Target, the response regulator receiver protein from Rhodothermus: MSEPSKPRLLAVEDNPETRMLLRYFLQEHFDLLLAATFDEALELARQEHAEVLLLDINLGEQRTGIDLLHELRERLTYRDTPAIAFTAYARPEDRDRFLQEGFDEYLTKPFTRQQLLKAIESARNRRS

Starting binder: EPALPFSANLSFEDHKALVKIASKLYKKISVSKYPALIAAEKKGYKVIAFEGKNGPVIIFLLDKKTKIGEMVIISKKKLEKLGQ

Modelled complex:
């Protein structure tokens, strides 16, 4: 009997302290790929296929998590991959925008471990 | 400069674990360095703060009564402004 493997999740977040928190919350559930930048995220996604995308909208650079999602889905094999928008600045109207851009869920900061895990599971269920 | 305020709400156990992790990665700083942190202690929070890698302050708060924790990442400039 082979060991069950954890699904692979790509999380993209430019803040190293936030990446520390995400690793702590997610490492028991997922095989984590953590990227700090737009280009690092593309390279990791090319090298190893992620089954879930957690993308901060504001990456601290001109290109956003929305731009990244579009690149992943247009140019790589992520067309059907569940994607969660992760942001500190979401107003209620931003949710509709993120869904229109192709995200399956959105998660605002502040959040709990339970809220994070539920958002990921909801996004995965919508694509299953 | 995208110095975004960030927070996450933490259970007591997550607060305890994350403080241990942060203590291995970051240098602890004195609560007395920032009036806003002193004020939080006076309001009944246990406060532990660290200096992050690119200059933000990482603040762990624990409400002593409810045992609900919080992790806050905030720029030094914004933290100083809150203490005014």
């Amino acid at each position: 009997m082979s060991e069950p493997s954890k699904p692979r999740l790509l999380a993209v977040e430019d803040n190293p302290e936030t990446r520390m928190l995400l690793r702590y919350f997610l490492q028991e559930h997922f095989d984590l790929l953590l990227a700090a930048t737009f280009d690092e995220a593309l390279e990791l996604a090319r090298q190893e296929h992620a089954e879930v995308l957690l993308l901060d909208i504001n990456l601290g650079e001109q290109r956003t998590g929305i731009d990244l999602l579009h690149e992943l889905r247009e140019r790589l094999t992520y067309r059907d991959t569940p994607a969660i928008a992760f942001t500190a600045y979401a107003r209620p109207e931003d949710r509709d925008r993120f869904l229109q851009e192709g995200f399956d869920e959105y998660l605002t900061k502040p959040f709990t471990r339970q809220q994070l895990l539920k958002a990921i599971e909801s996004a995965r269920n919508r694509r299953s | 400069e995208p110095a975004l305020p960030f927070s996450a709400n933490l259970s007591f156990e997550d607060h305890k674990a994350l403080v241990k992790i942060a203590s291995k990665l970051y240098k602890k700083i004195s609560v007395s360095k920032y009036p806003a942190l002193i004020a939080a202690e006076k309001k009944g929070y246990k406060v532990i703060a660290f200096e992050g890698k690119n200059g933000p302050v990482i603040i762990f708060l624990l409400d002593k009564k409810t045992k609900i924790g919080e992790m806050v990442i905030i720029s030094k400039k914004k933290l100083e402004k809150l203490g005014q």

Every structure and outcome here is a computed prediction, with nothing measured in a lab.

## Variant 1

Problem: Binder F6 rests against target T18, L21, K109 and F111, and binder L10 against target F25. Judge the F6G, L10K variant: does predicted binding drop?

Solution: Yes, it drops sharply, and the binder cannot be placed reliably. Both replacements remove hydrophobic surface, so either could be responsible.

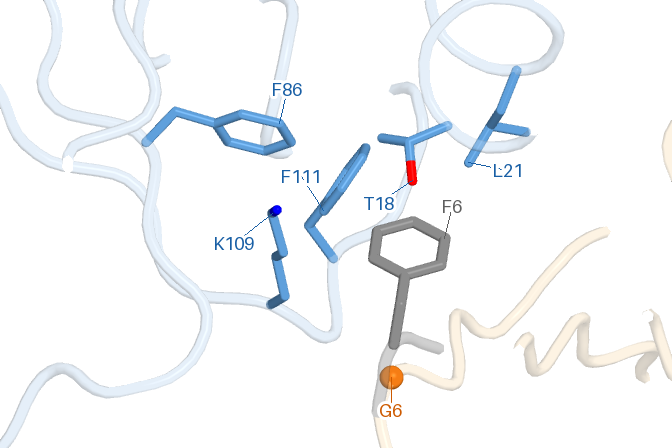
F6G overlaid on the earlier pose, with the old residue gray, the new orange, and target T18, L21, K109 and F111 blue. Dashes in these pictures mark polar contacts in a single prediction; only those that persist from model to model count as bonds in the text.

## Variant 2

Problem: Binder F6 reaches its target patch from a loop, while strand residue P56 grazes target E17. Is F6I with P56Q an upgrade over the starting design?

Solution: No, it's a large predicted downgrade, with no dependable pose. Isoleucine may fit differently from the flat ring, or losing proline may disturb the strand.

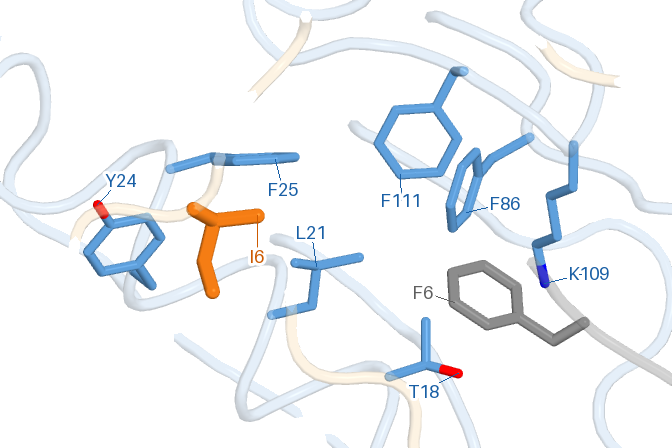
F6I overlaid on the earlier pose, near target T18, L21, K109 and F111.

## Variant 3

Problem: Binder Y26 lies against target E17, and binder K53 makes a backbone hydrogen bond to it. Is Y26I with K53N an upgrade?

Solution: No, a steep predicted downgrade, leaving the placement uncertain. Removing a ring and a positive charge near the acidic glutamate may be costly.

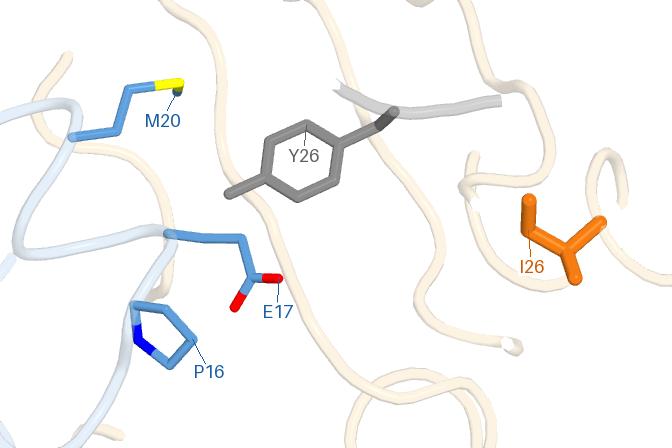
Y26I overlaid on the earlier pose, near target P16, E17 and M20.

## Variant 4

Problem: Binder strand residues K53 and I73 both contact target E17. Determine whether predicted binding rises after K53R and I73M.

Solution: No, it falls heavily, and no trustworthy complex emerges. Charge and hydrophobic character are preserved, which suggests that shape matters at one or both positions.

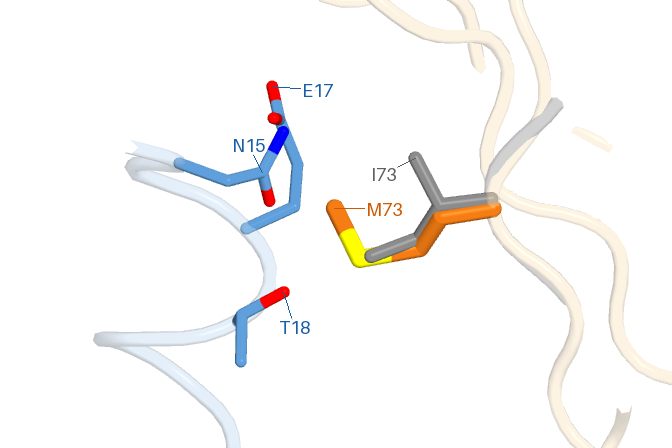
I73M overlaid on the earlier pose, near target N15, E17 and T18.

## Variant 5

Problem: S7, in the binder's first strand, only brushes target P110 and F111. Were the binder to carry S7V, how would it fare?

Solution: Likely far better than the start, and S7V is carried forward. V7 forms a backbone hydrogen bond with target F111, and binder A8 meets target L21. Binder F6 leaves target L21 and F111, and binder M71 leaves target M20. Valine favors extended strands, so it probably steadies the backbone pairing.

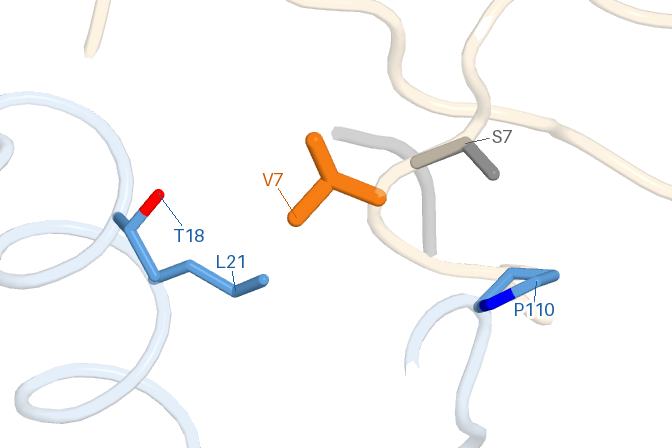
S7V with target T18, L21 and P110.

## Variant 6

Problem: Binder helix residue D14 touches and hydrogen bonds to target Y24, and forms a salt bridge with target R113. Judge the D14Q variant: does predicted binding drop?

Solution: Yes, it drops. Q14 still touches Y24, but the hydrogen bond and salt bridge disappear, plausibly because a neutral amide cannot stand in for the carboxylate.

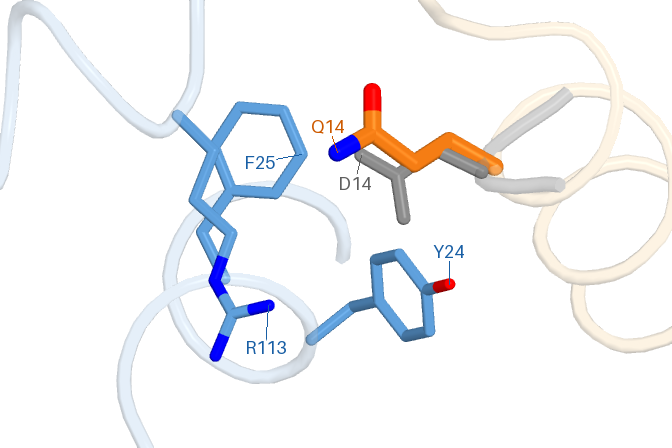
D14Q with target Y24, F25 and R113.

## Variant 7

Problem: Binder helix residue L18 sits against target L21 and Y24, and binder I58 against target E17. Is L18R with I58V an upgrade over the best design so far?

Solution: No, it's a major predicted downgrade, without a reliable pose. Arginine probably brings charge into a hydrophobic contact, though shortening I58 may contribute.

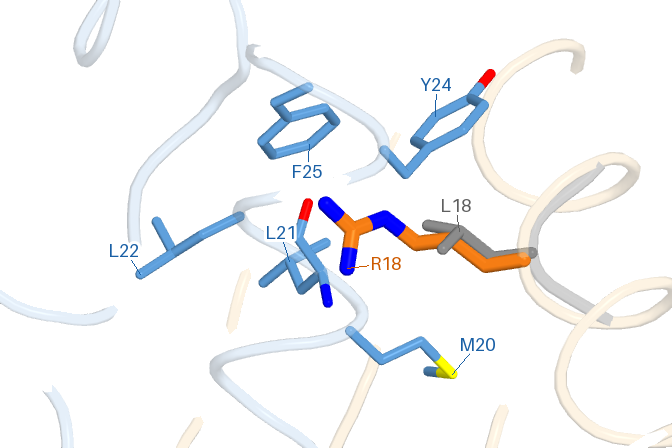
L18R overlaid on the earlier pose, near target M20, L21, Y24 and F25.

## Variant 8

Problem: Binder strand residue L10 leans on target F25. Is L10V an upgrade?

Solution: No, a large predicted downgrade. V10 hardly reaches F25, suggesting that this position needs length as well as hydrophobicity.

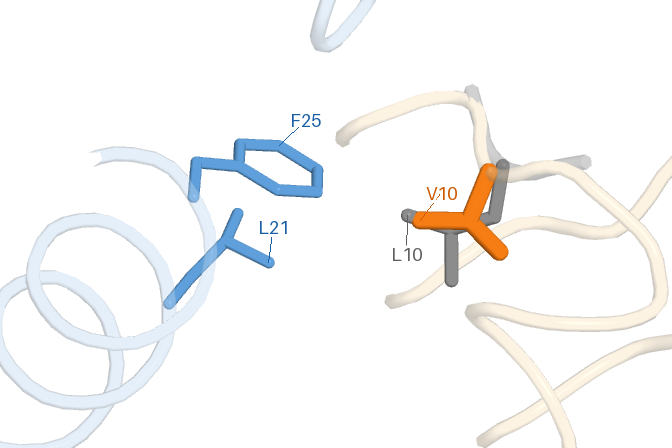
L10V with target L21 and F25.

## Variant 9

Problem: Binder I58 and I73 both press against target E17. Determine whether predicted binding rises after I58H and I73K.

Solution: No, it falls steeply, and the pose is uncertain. Lysine might seem to suit glutamate, but these polar replacements may disrupt packing on the binder's strands.

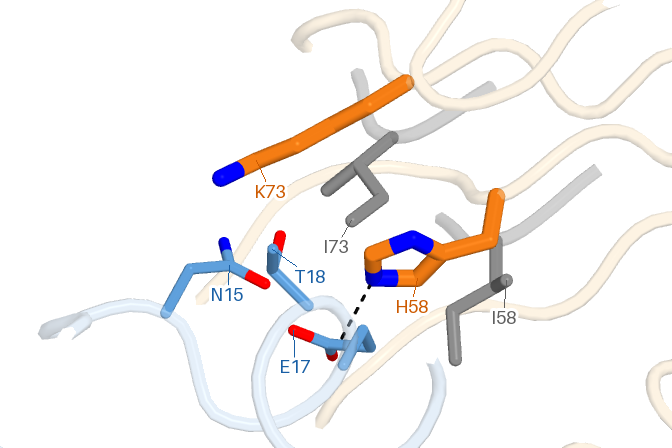
I73K and I58H with target N15, E17 and T18.

## Variant 10

Problem: Binder V7 pairs with the backbone of target F111, while A40, in the binder's second helix, has no lasting target contact. How would a binder carrying V7E and A40K fare?

Solution: Likely far worse than the best design so far, with no credible placement. Glutamate may unsettle the strand pairing, although an effect of A40K cannot be excluded.

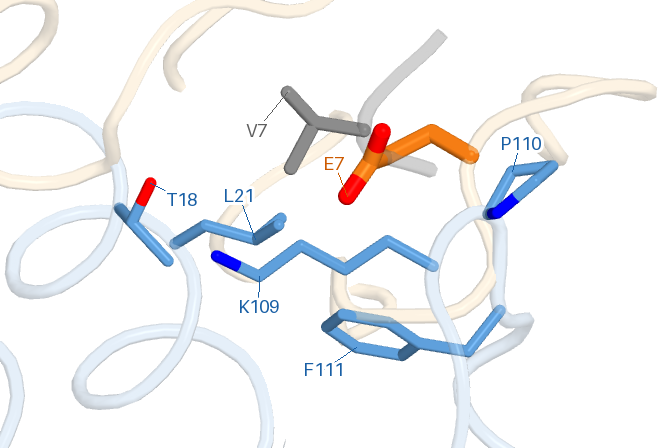
V7E overlaid on the earlier pose, near target L21, K109, P110 and F111.

## Variant 11

Problem: Binder strand residue G52 skims target E17. Judge the G52L variant: does predicted binding drop?

Solution: Yes, it drops greatly, and no settled pose remains. Leucine may not fit, or the backbone may need glycine's freedom.

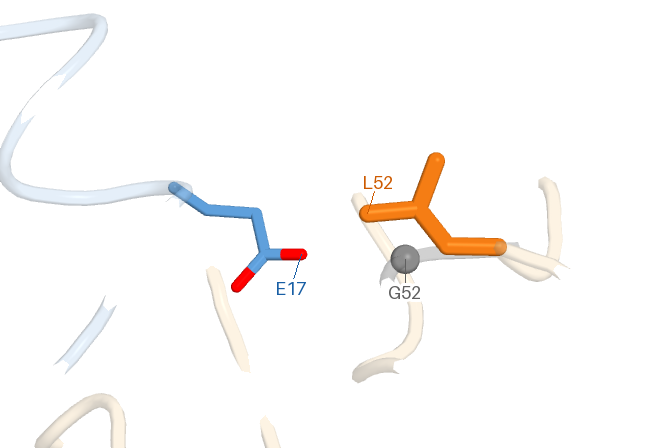
G52L overlaid on the earlier pose, near target E17.

## Variant 12

Problem: Binder helix residue A22 lightly touches target M20. Is A22E an upgrade over the best design so far?

Solution: No, it's a severe predicted downgrade, with the placement in doubt. A larger, charged side chain probably sits poorly beside the hydrophobic methionine and near target E17.

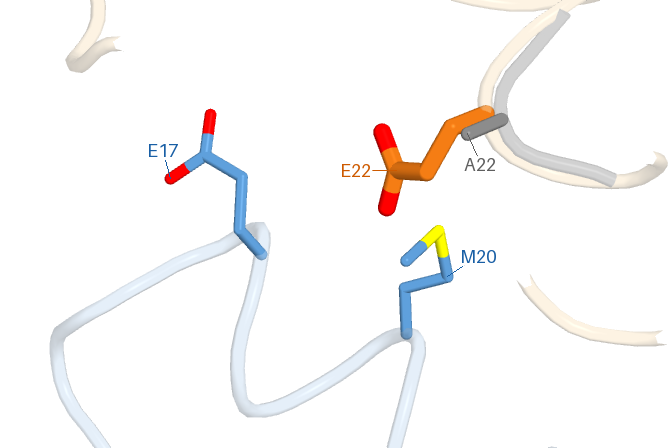
A22E overlaid on the earlier pose, near target E17 and M20.

## Variant 13

Problem: Binder V7 hydrogen bonds to target F111, and binder A8 touches target L21. Is V7S with A8K an upgrade?

Solution: No, a large predicted downgrade. S7 now meets L21 and bonds to the F111 backbone. K8 touches target P110 and pairs with F111, while binder N9 loses that pairing and meets target T112. Binder M71 regains target M20. The strand appears to slip out of alignment. Serine already ranks below valine at position 7, so lysine's share is unclear.

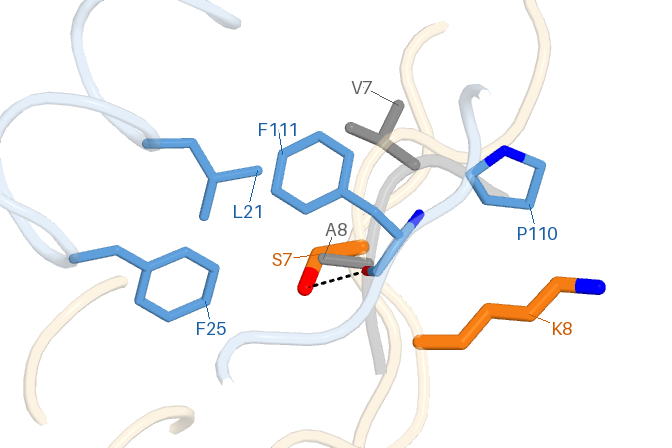
V7S and A8K, with the old binder overlaid on the new pose, near target L21, P110 and F111.

## Variant 14

Problem: Binder N9 pairs with the backbone of target F111, and binder P56 grazes target E17. Determine whether predicted binding rises after N9I and P56N.

Solution: Yes, it rises, and both replacements are kept. I9 retains the pairing and adds contacts with target P110 and T112. N56 only brushes target N15 and E17, while binder I73 gains contact with N15. Isoleucine's added packing is a plausible reason, but neither replacement is tested alone.

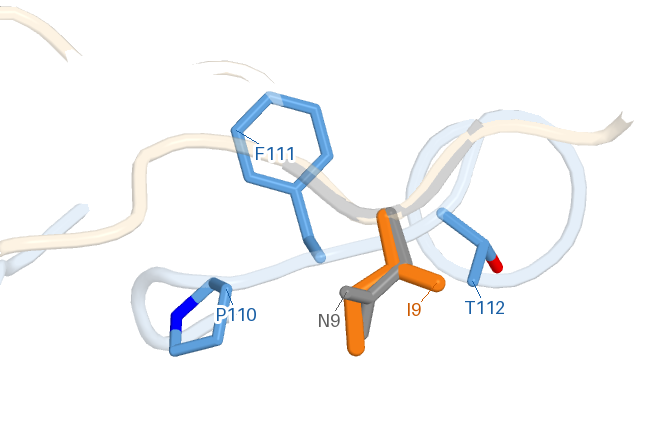
N9I with target P110, F111 and T112.

## Variant 15

Problem: Binder D14 bonds with target Y24 and R113, and binder L18 contacts target L21 and Y24. Were the binder to carry D14E and L18V, how would it fare?

Solution: Likely on par with the best design so far, so neither is kept. E14 trades the polar bonds for packing against target Y24, F25 and R113. V18 retains leucine's partners, while binder A8 loses target L21. The new packing may offset the losses.

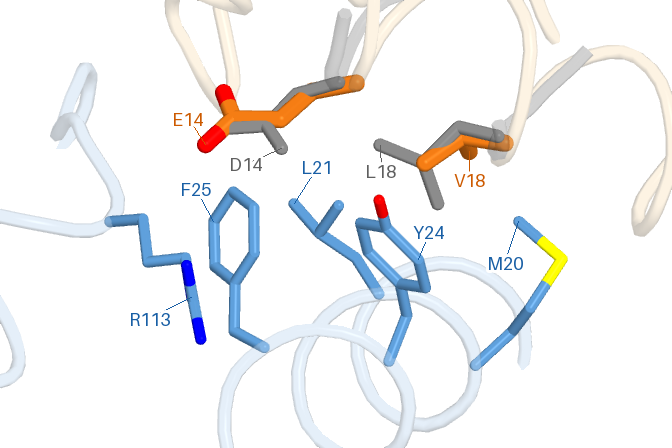
D14E and L18V with target L21, Y24, F25 and R113.

## Variant 16

Problem: Binder F6 now rests on target P110, and binder I58 on target E17. Judge the F6P, I58L variant: does predicted binding drop?

Solution: No, it climbs, and both are carried forward. P6 and L58 keep those partners, binder V7 gains target K109, and binder Y26 gains a hydrogen bond to E17. Proline may stiffen the loop, or leucine may adjust the fit around E17; their effects are not separated.

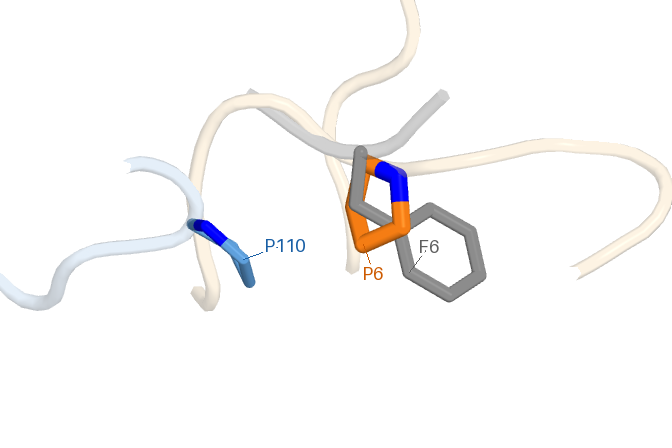
F6P with target P110.

## Variant 17

Problem: Binder loop residue P6 lies against target P110. Is P6I an upgrade over the best design so far?

Solution: No, it's a predicted sideways move, so proline stays. I6 still meets P110, though binder V7 loses target K109. In this setting, either nonpolar side chain seems adequate.

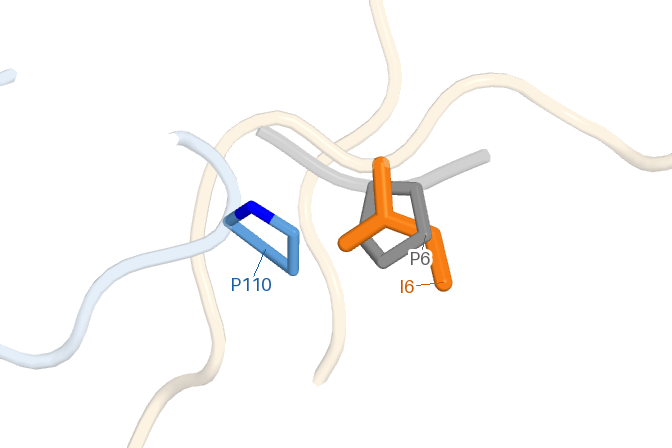
P6I with target P110.

## What the predictions favor

The best design overall carries F6P, S7V, N9I, P56N and I58L, and is predicted to bind far better than the start: EPALPPVAILSFEDHKALVKIASKLYKKISVSKYPALIAAEKKGYKVIAFEGKNGNVLIFLLDKKTKIGEMVIISKKKLEKLGQ

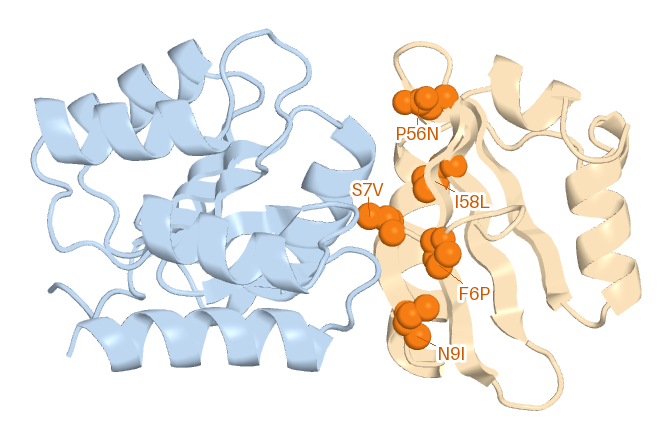
The final complex, with the target pale blue, the binder pale orange, and side chains that differ from the start as orange spheres.

The predictions favor a binder strand paired with the backbone of target F111, with branched, hydrophobic valine at 7 and isoleucine at 9. Alongside them, small A8 meets target L21, and L10 has the reach for target F25. With this strand in place, position 6 accepts proline or isoleucine.

On the binder's first helix, nonpolar A17, L18, I21 and L25 cover target M20, L21 and Y24, and an acidic residue at 14 is favored beside target Y24 and R113. Binder Y26, K53 and the hydrophobic L58, M71 and I73 surround target E17.

Single replacements argue against valine at binder position 10, glutamine at 14, glutamate at 22 and bulk at 52. Paired replacements suggest, less firmly, avoiding charge at 7, 8, 10, 18 and 73.